User: A tyrosine in one of the target's loops lies against a helix of my minibinder. The target is TrkA, a putative K+ uptake protein from Campylobacterales.

Target sequence: MKTYAVLGLGKFGGHVAHGLLENGEQVIAVDINEESTKPFKGICDNLFIIDTTDINALRDTGIGSVDTAIVSIGQNVEASILSVMALKEIGVGEVIAKASTLIHGKILSKIGTDRVIYPERDAAKRLVKGLSFNPNLEVIDITNSMKIVRLNVGHAHHDITAQHFLSFFRADLKIVALKRANKWEYNADLALVLQDGDILLLFGHAKEVENFMSSKEILKFDK

Starting binder: MSSASEFKRYIEEMLEALLEDADPENAKRIKKLLNILRRTPDDDTEKLQKIYEAFAKMIIERFSQ

A model of the two together, with the target as the first chain:
Amino acid sequence: MKTYAVLGLGKFGGHVAHGLLENGEQVIAVDINEESTKPFKGICDNLFIIDTTDINALRDTGIGSVDTAIVSIGQNVEASILSVMALKEIGVGEVIAKASTLIHGKILSKIGTDRVIYPERDAAKRLVKGLSFNPNLEVIDITNSMKIVRLNVGHAHHDITAQHFLSFFRADLKIVALKRANKWEYNADLALVLQDGDILLLFGHAKEVENFMSSKEILKFDK
Amino acid sequence: MSSASEFKRYIEEMLEALLEDADPENAKRIKKLLNILRRTPDDDTEKLQKIYEAFAKMIIERFSQ
């Protein structure tokens, strides 16, 4: 059984607290505004109206014993930062914090936040990815500069080597793995013979993926 | 350069590229793999394969979340 704290019961934090409670988890729920706490009366046993930047008030809630604290104080960057600092001083094992801007997130990371999240940006990215989903060809961001290409090998490329296949694209991409018969195979051998139905994972720099995607051969992966 | 030396370089290039702007938690995992790789003899193909598999599994875990 894991215990959680949610600091800030606005739109995002409120949904987090509700979800954790629905899953049967133990939750300490905290907001400075009484109005934000009203939806949780009768469903959360550990509900507090406190200033989360006040370390002594936080200690008094029992928050020091939780496994994970989520800081969802969106509009007040100063309060967000001070609340994370208080949680780290108390010794909470894992602190997850919502950031409103990239610079806010960089500050949170530097002061010891274990995970920084950007709910609106991340949700928008997932929506856009779903709108343009191609089951035969997908580009996945790993870091800002590095990407994965996931592709389904079709009949057009069955029975050729990985080396021959890659030669169509004039891009420097590396093999990470191949999925065949629903099992991952970890093989970088370019002599590997591709089969219809294989899923191939390629790894490379964003520029090389751009070159890959500009090849005429990409048209063979249209849905 | 031997094919084993080429394979070691192949793995090294992927790990170095990924490390460049990895978040702190993933950077720690990548650095551990890089340290092991750099200490592995160029001709120890079995150990190089194990490092490659660890890298590939790390990638697969990340994009399935």

What surrounds that tyrosine?

Advisor: The target's Y186 borders a largely hydrophobic set of strands that includes I140, I148, V176, W184, L201 and F203. The binder's third helix covers this patch, while its first helix runs past the target's K174 and M146. All structures and outcomes here are computed, with no experimental test behind them.

User: Starting with the binder's loop, does D23→E make it bind more tightly?

Advisor: Yes, it is predicted to bind more tightly. D23 has no lasting contact with the target, and the longer glutamate only grazes the target's V116, which hardly explains the gain. This candidate becomes the working design.

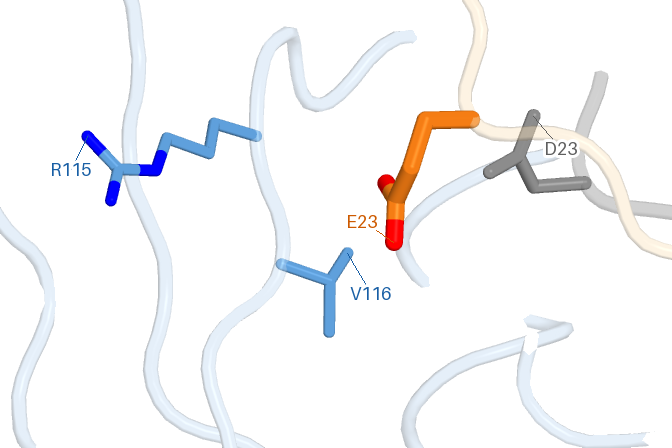
D23→E near the target's R115 and V116, with the old side chain gray, the new one orange and target residues blue. Dashes in these pictures mark polar contacts in a single prediction; the description keeps to bonds found in a majority of the models.

User: Is binding diminished by I60→M, in the third helix?

Advisor: Yes, greatly diminished in the prediction. I60 rests on the target's W184 and L201. Methionine keeps these and reaches Y186, but the binder's F55 and A56 lose touch with the target's V176. The longer chain may disturb how the helix sits.

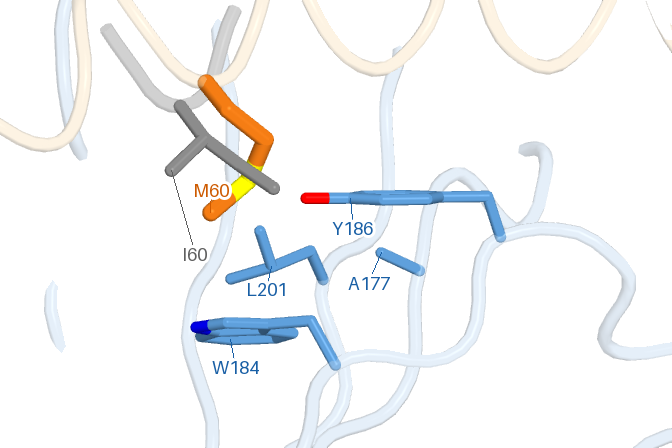
I60→M with the target's A177, W184, Y186 and L201.

User: In the first helix, does Y10→Q weaken binding?

Advisor: Yes, the model says it does. Y10 lies against the target's K174 and A188 and hydrogen bonds to the backbone of I175. Glutamine retains only K174, and the salt bridge from the binder's E13 to that lysine disappears. Being polar seems insufficient here.

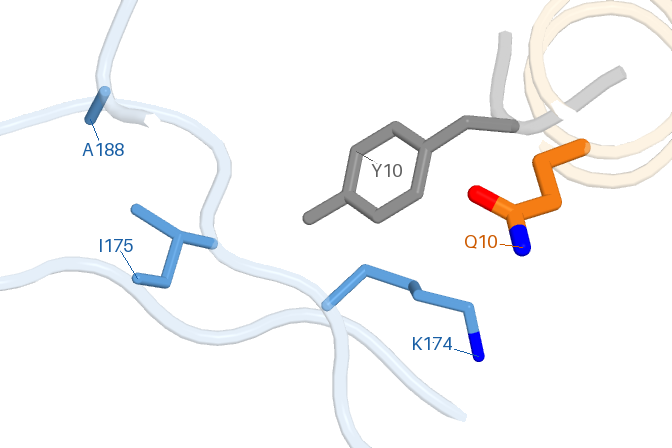
Y10→Q with the target's K174, I175 and A188.

User: How does Y10→W rate: better, worse or equivalent?

Advisor: A much worse binder, as modelled. Tryptophan still meets the target's K174 and A188, but the I175 hydrogen bond is gone, and the binder's A56 leaves V176. A larger ring apparently cannot stand in for a well-placed hydroxyl.

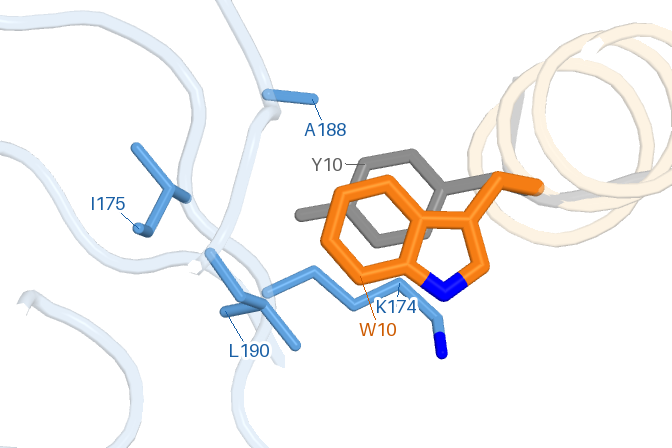
Y10→W with the target's K174, I175, A188 and L190.

User: With Y10→T, does the binder hold on as well as before?

Advisor: No, it is expected to hold on less well. Threonine has a hydroxyl, but is probably too short to deliver it and makes no stable contact. The binder's E13 also loses its salt bridge to K174, and A56 its contact with V176.

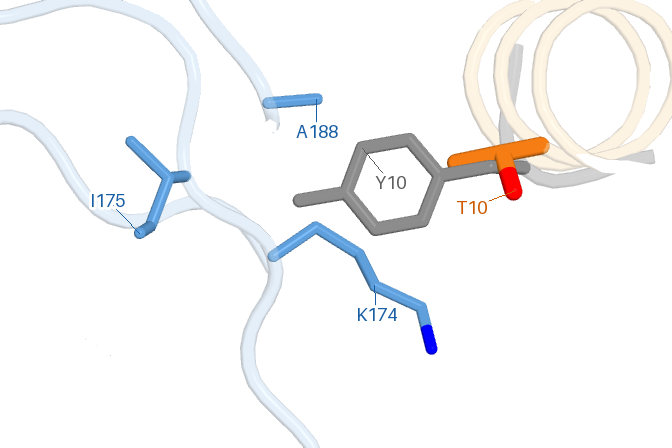
Y10→T with the target's K174, I175 and A188.

User: Does Y52→I, in the third helix, bind more tightly than the working design?

Advisor: No, predicted binding is far weaker. Y52 hydrogen bonds to the target's backbone at I175 and V176 and nestles against V176, Y186, N187 and A188. With isoleucine, the model finds no reliable placement for the binder. Losing both the ring and its hydroxyl is the likely cause.

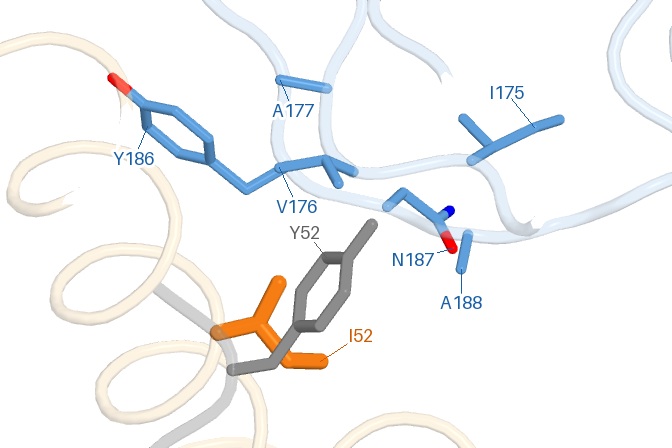
Y52→I with the target's I175, V176, A177, Y186, N187 and A188.

User: Does F55→Y diminish binding?

Advisor: Yes, the computed drop is large. F55 sits on the target's V176 and F203, and the tyrosine candidate has no convincing bound arrangement. The added hydroxyl may crowd this greasy spot or be buried without a partner.

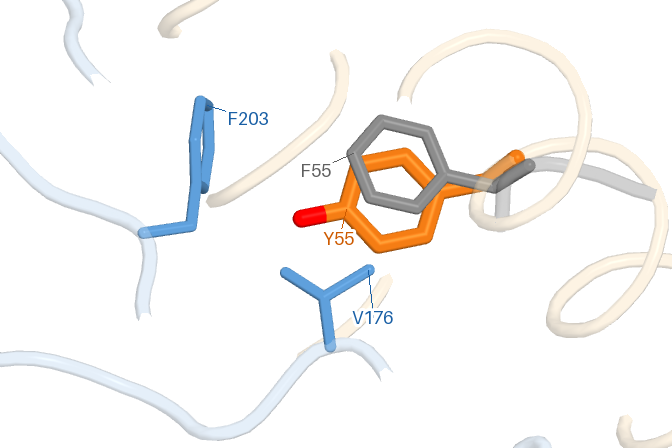
F55→Y with the target's V176 and F203.

User: Does F55→V weaken it?

Advisor: Yes, severely, by prediction. Valine is nonpolar but loses the ring's contacts with the target's V176 and F203. The binder shifts, and its L18 comes away from I142. This position seems to need reach as well as hydrophobicity.

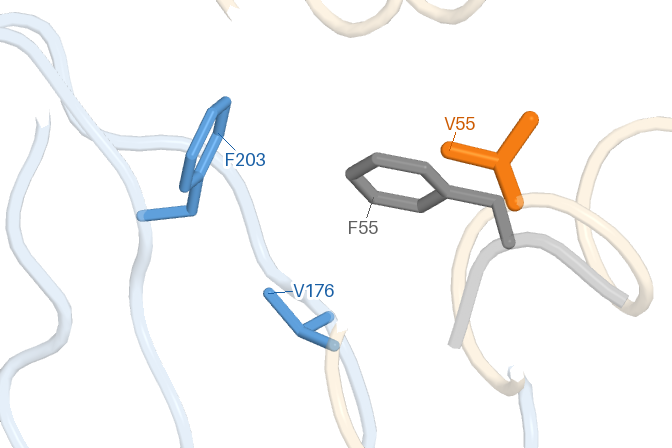
F55→V with the target's V176 and F203.

User: Back in the loop, is D21→W better, worse or about the same?

Advisor: It is modelled as a far worse binder. D21 touches the target's T143 and hydrogen bonds to both the side chain and backbone of S145. With tryptophan, the binder's position becomes uncertain. A small hydrogen-bond acceptor presumably suits this polar loop better than a bulky ring.

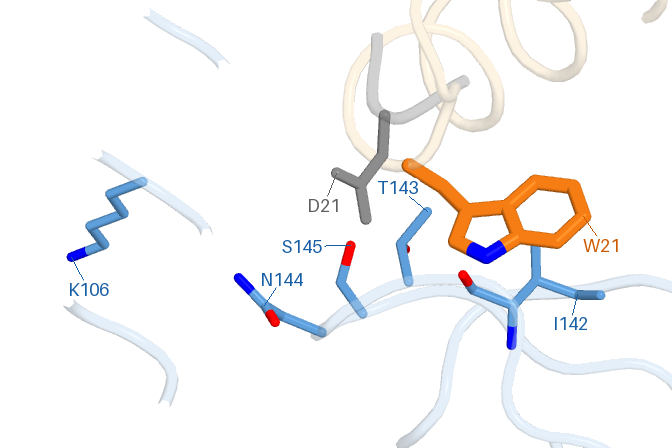
D21→W with the target's K106, I142, T143, N144 and S145.

User: Does the I60→Q candidate keep its hold on the target?

Advisor: No, its predicted hold is much poorer. No dependable complex emerges, so the new contacts are unknown. A polar amide is probably a poor match for the target's W184 and L201, which isoleucine covers.

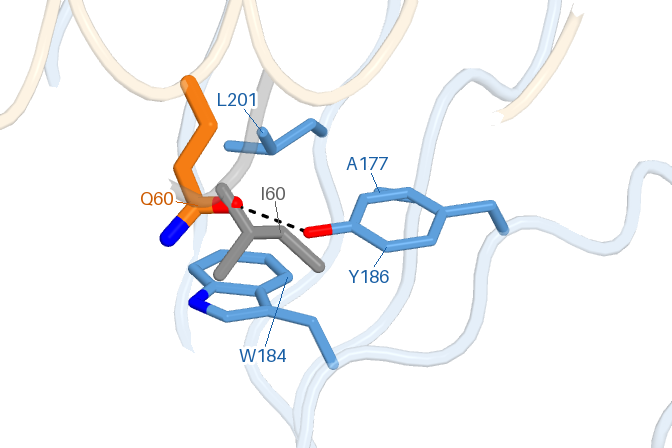
I60→Q with the target's A177, W184, Y186 and L201.

User: Does F7→M, in the first helix, tighten binding?

Advisor: No, binding is expected to be weaker. F7 leans on the target's A188, whereas methionine forms no persistent contact. The binder's F55 also loses F203, and A56 loses V176, so the ring may help brace the wider interface.

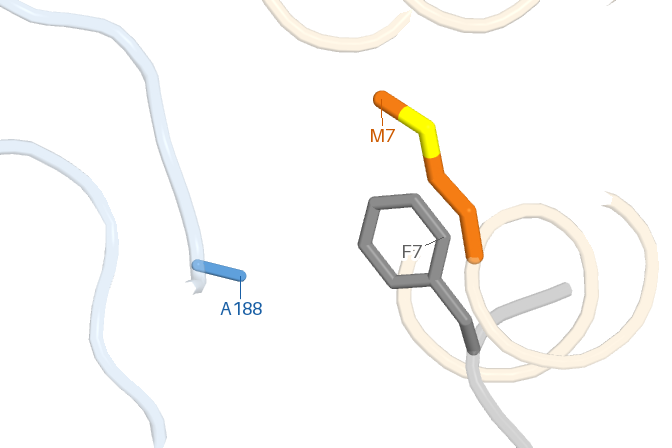
F7→M with the target's A188.

User: Is binding reduced with I60→S?

Advisor: Yes, sharply reduced in the model, which cannot dock this candidate with confidence. Small, polar serine would leave the target's W184 and L201 poorly covered. Alongside methionine and glutamine, it suggests that both shape and nonpolar character matter here.

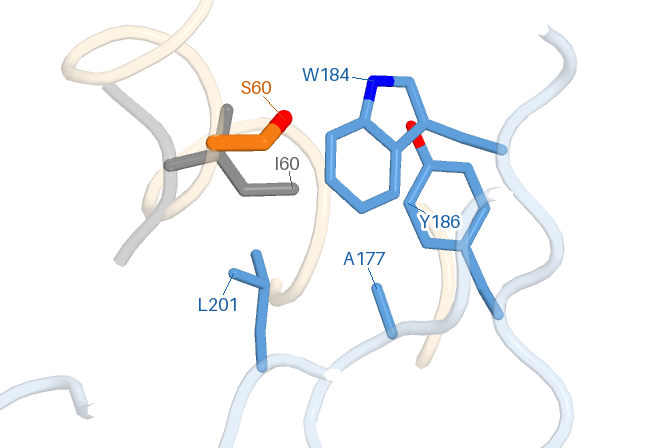
I60→S with the target's A177, W184, Y186 and L201.

User: Does A56→K, in the same helix, weaken binding?

Advisor: Yes, it is predicted to weaken it greatly. A56 tucks against the target's V176 and Y186, and with lysine no trustworthy binding mode appears. There is probably too little room for a long, charged chain.

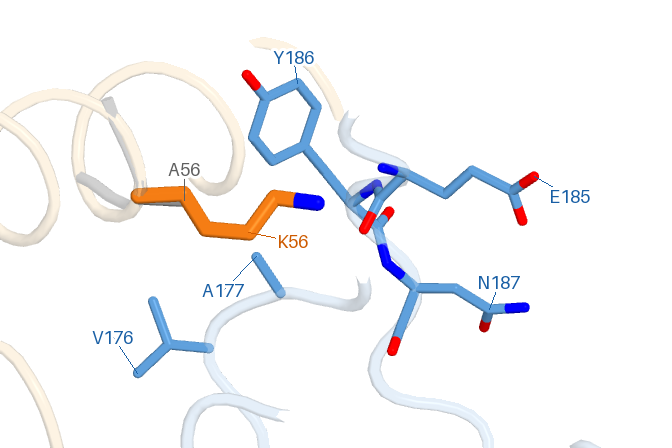
A56→K laid onto the working design's pose, with the target's V176, A177, E185, Y186 and N187.

User: How would you judge Y10→F against the working design?

Advisor: A much worse binder, computationally. Without the hydroxyl, the ring loses the target's I175 and A188 and keeps only K174. The binder moves: its E13 loses the salt bridge, M14 leaves K174, and D21 loses its hydrogen bond to the S145 side chain. Every replacement for Y10 forfeits the I175 bond, which points to its importance, though the contacts don't fully explain why the aromatic ones fare worst.

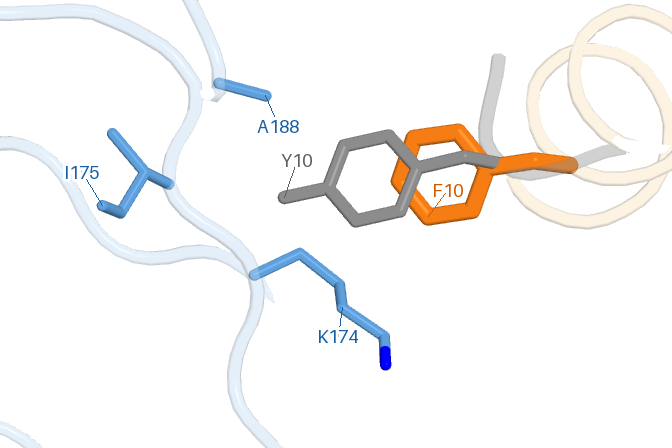
Y10→F with the target's K174, I175 and A188.

User: With F63→M, late in the third helix, does the binder hold on as well?

Advisor: Yes, and the predicted hold is far better. F63 rests on the target's I140 and L201. Methionine keeps these and also reaches I148, plausibly because a flexible chain settles among branched side chains more easily than a rigid ring. The working design now carries D23→E/F63→M.

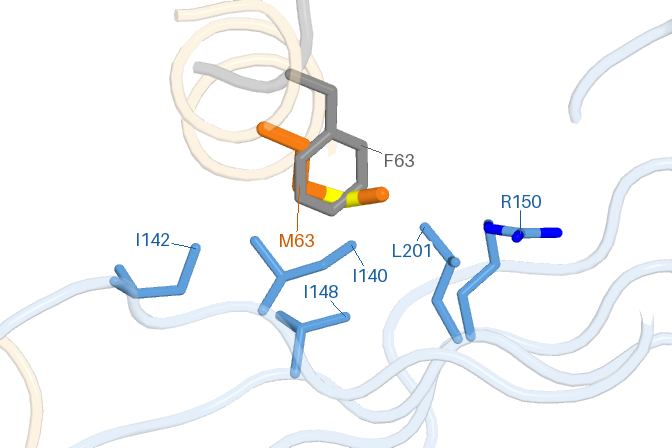
F63→M with the target's I140, I142, I148, R150 and L201.

User: Does adding Y52→H make it bind more tightly?

Advisor: No, modelled binding is weaker. Histidine still touches the target's V176 and Y186, keeps the backbone hydrogen bond to V176 and gains one to Y186. However, it gives up tyrosine's bond to I175 and its contacts with N187 and A188. The smaller polar ring seems only a partial substitute, so Y52 stays.

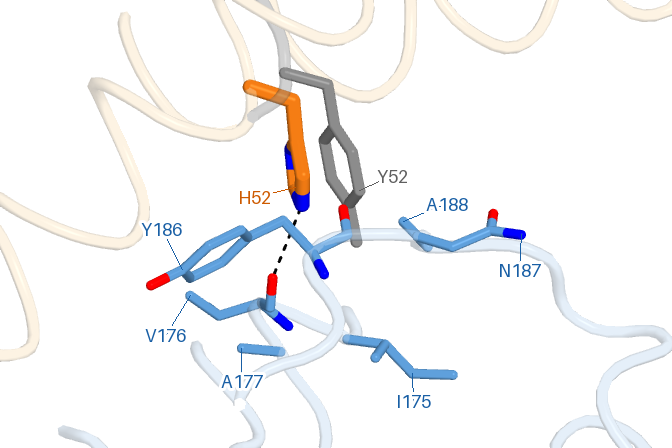
Y52→H with the target's I175, V176, A177, Y186, N187 and A188.

User: Which design comes out best?

Advisor: The one with D23→E/F63→M, which has a confidently modelled interface and is predicted to bind far better than the start.

Its sequence is: MSSASEFKRYIEEMLEALLEDAEPENAKRIKKLLNILRRTPDDDTEKLQKIYEAFAKMIIERMSQ

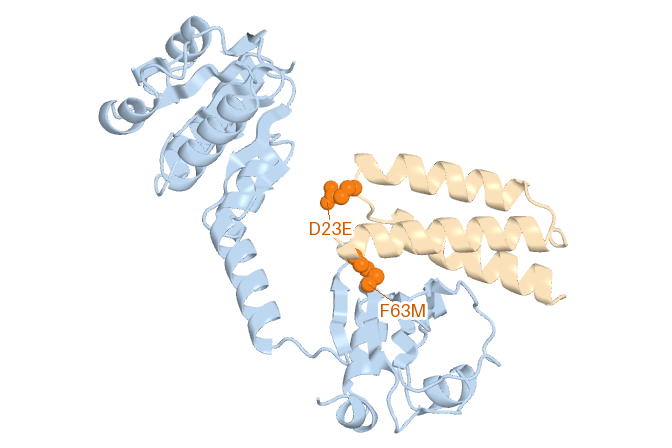
The final complex, with the target pale blue, the binder pale orange and the changed side chains E23 and M63 as orange spheres.

User: What does this target want from a binder?

Advisor: The predictions favor closely fitted nonpolar side chains over the target's strands: the binder's F55 on V176 and F203, little A56 against V176 and Y186, branched I60 on W184 and L201, and flexible M63 among I140, I148 and L201.

Around that core, they favor precise hydrogen bonds, with the binder's Y10 and Y52 reaching the target's backbone at I175, Y52 also at V176, and D21 engaging the T143–S145 loop. The binder's E13 pairs with K174, F7 seems to lend support, and E23 is preferred for reasons that remain unclear.

They argue against replacing either tyrosine, putting large side chains at binder positions 21 or 56, shrinking or adding a hydroxyl to F55, and making position 60 longer or polar.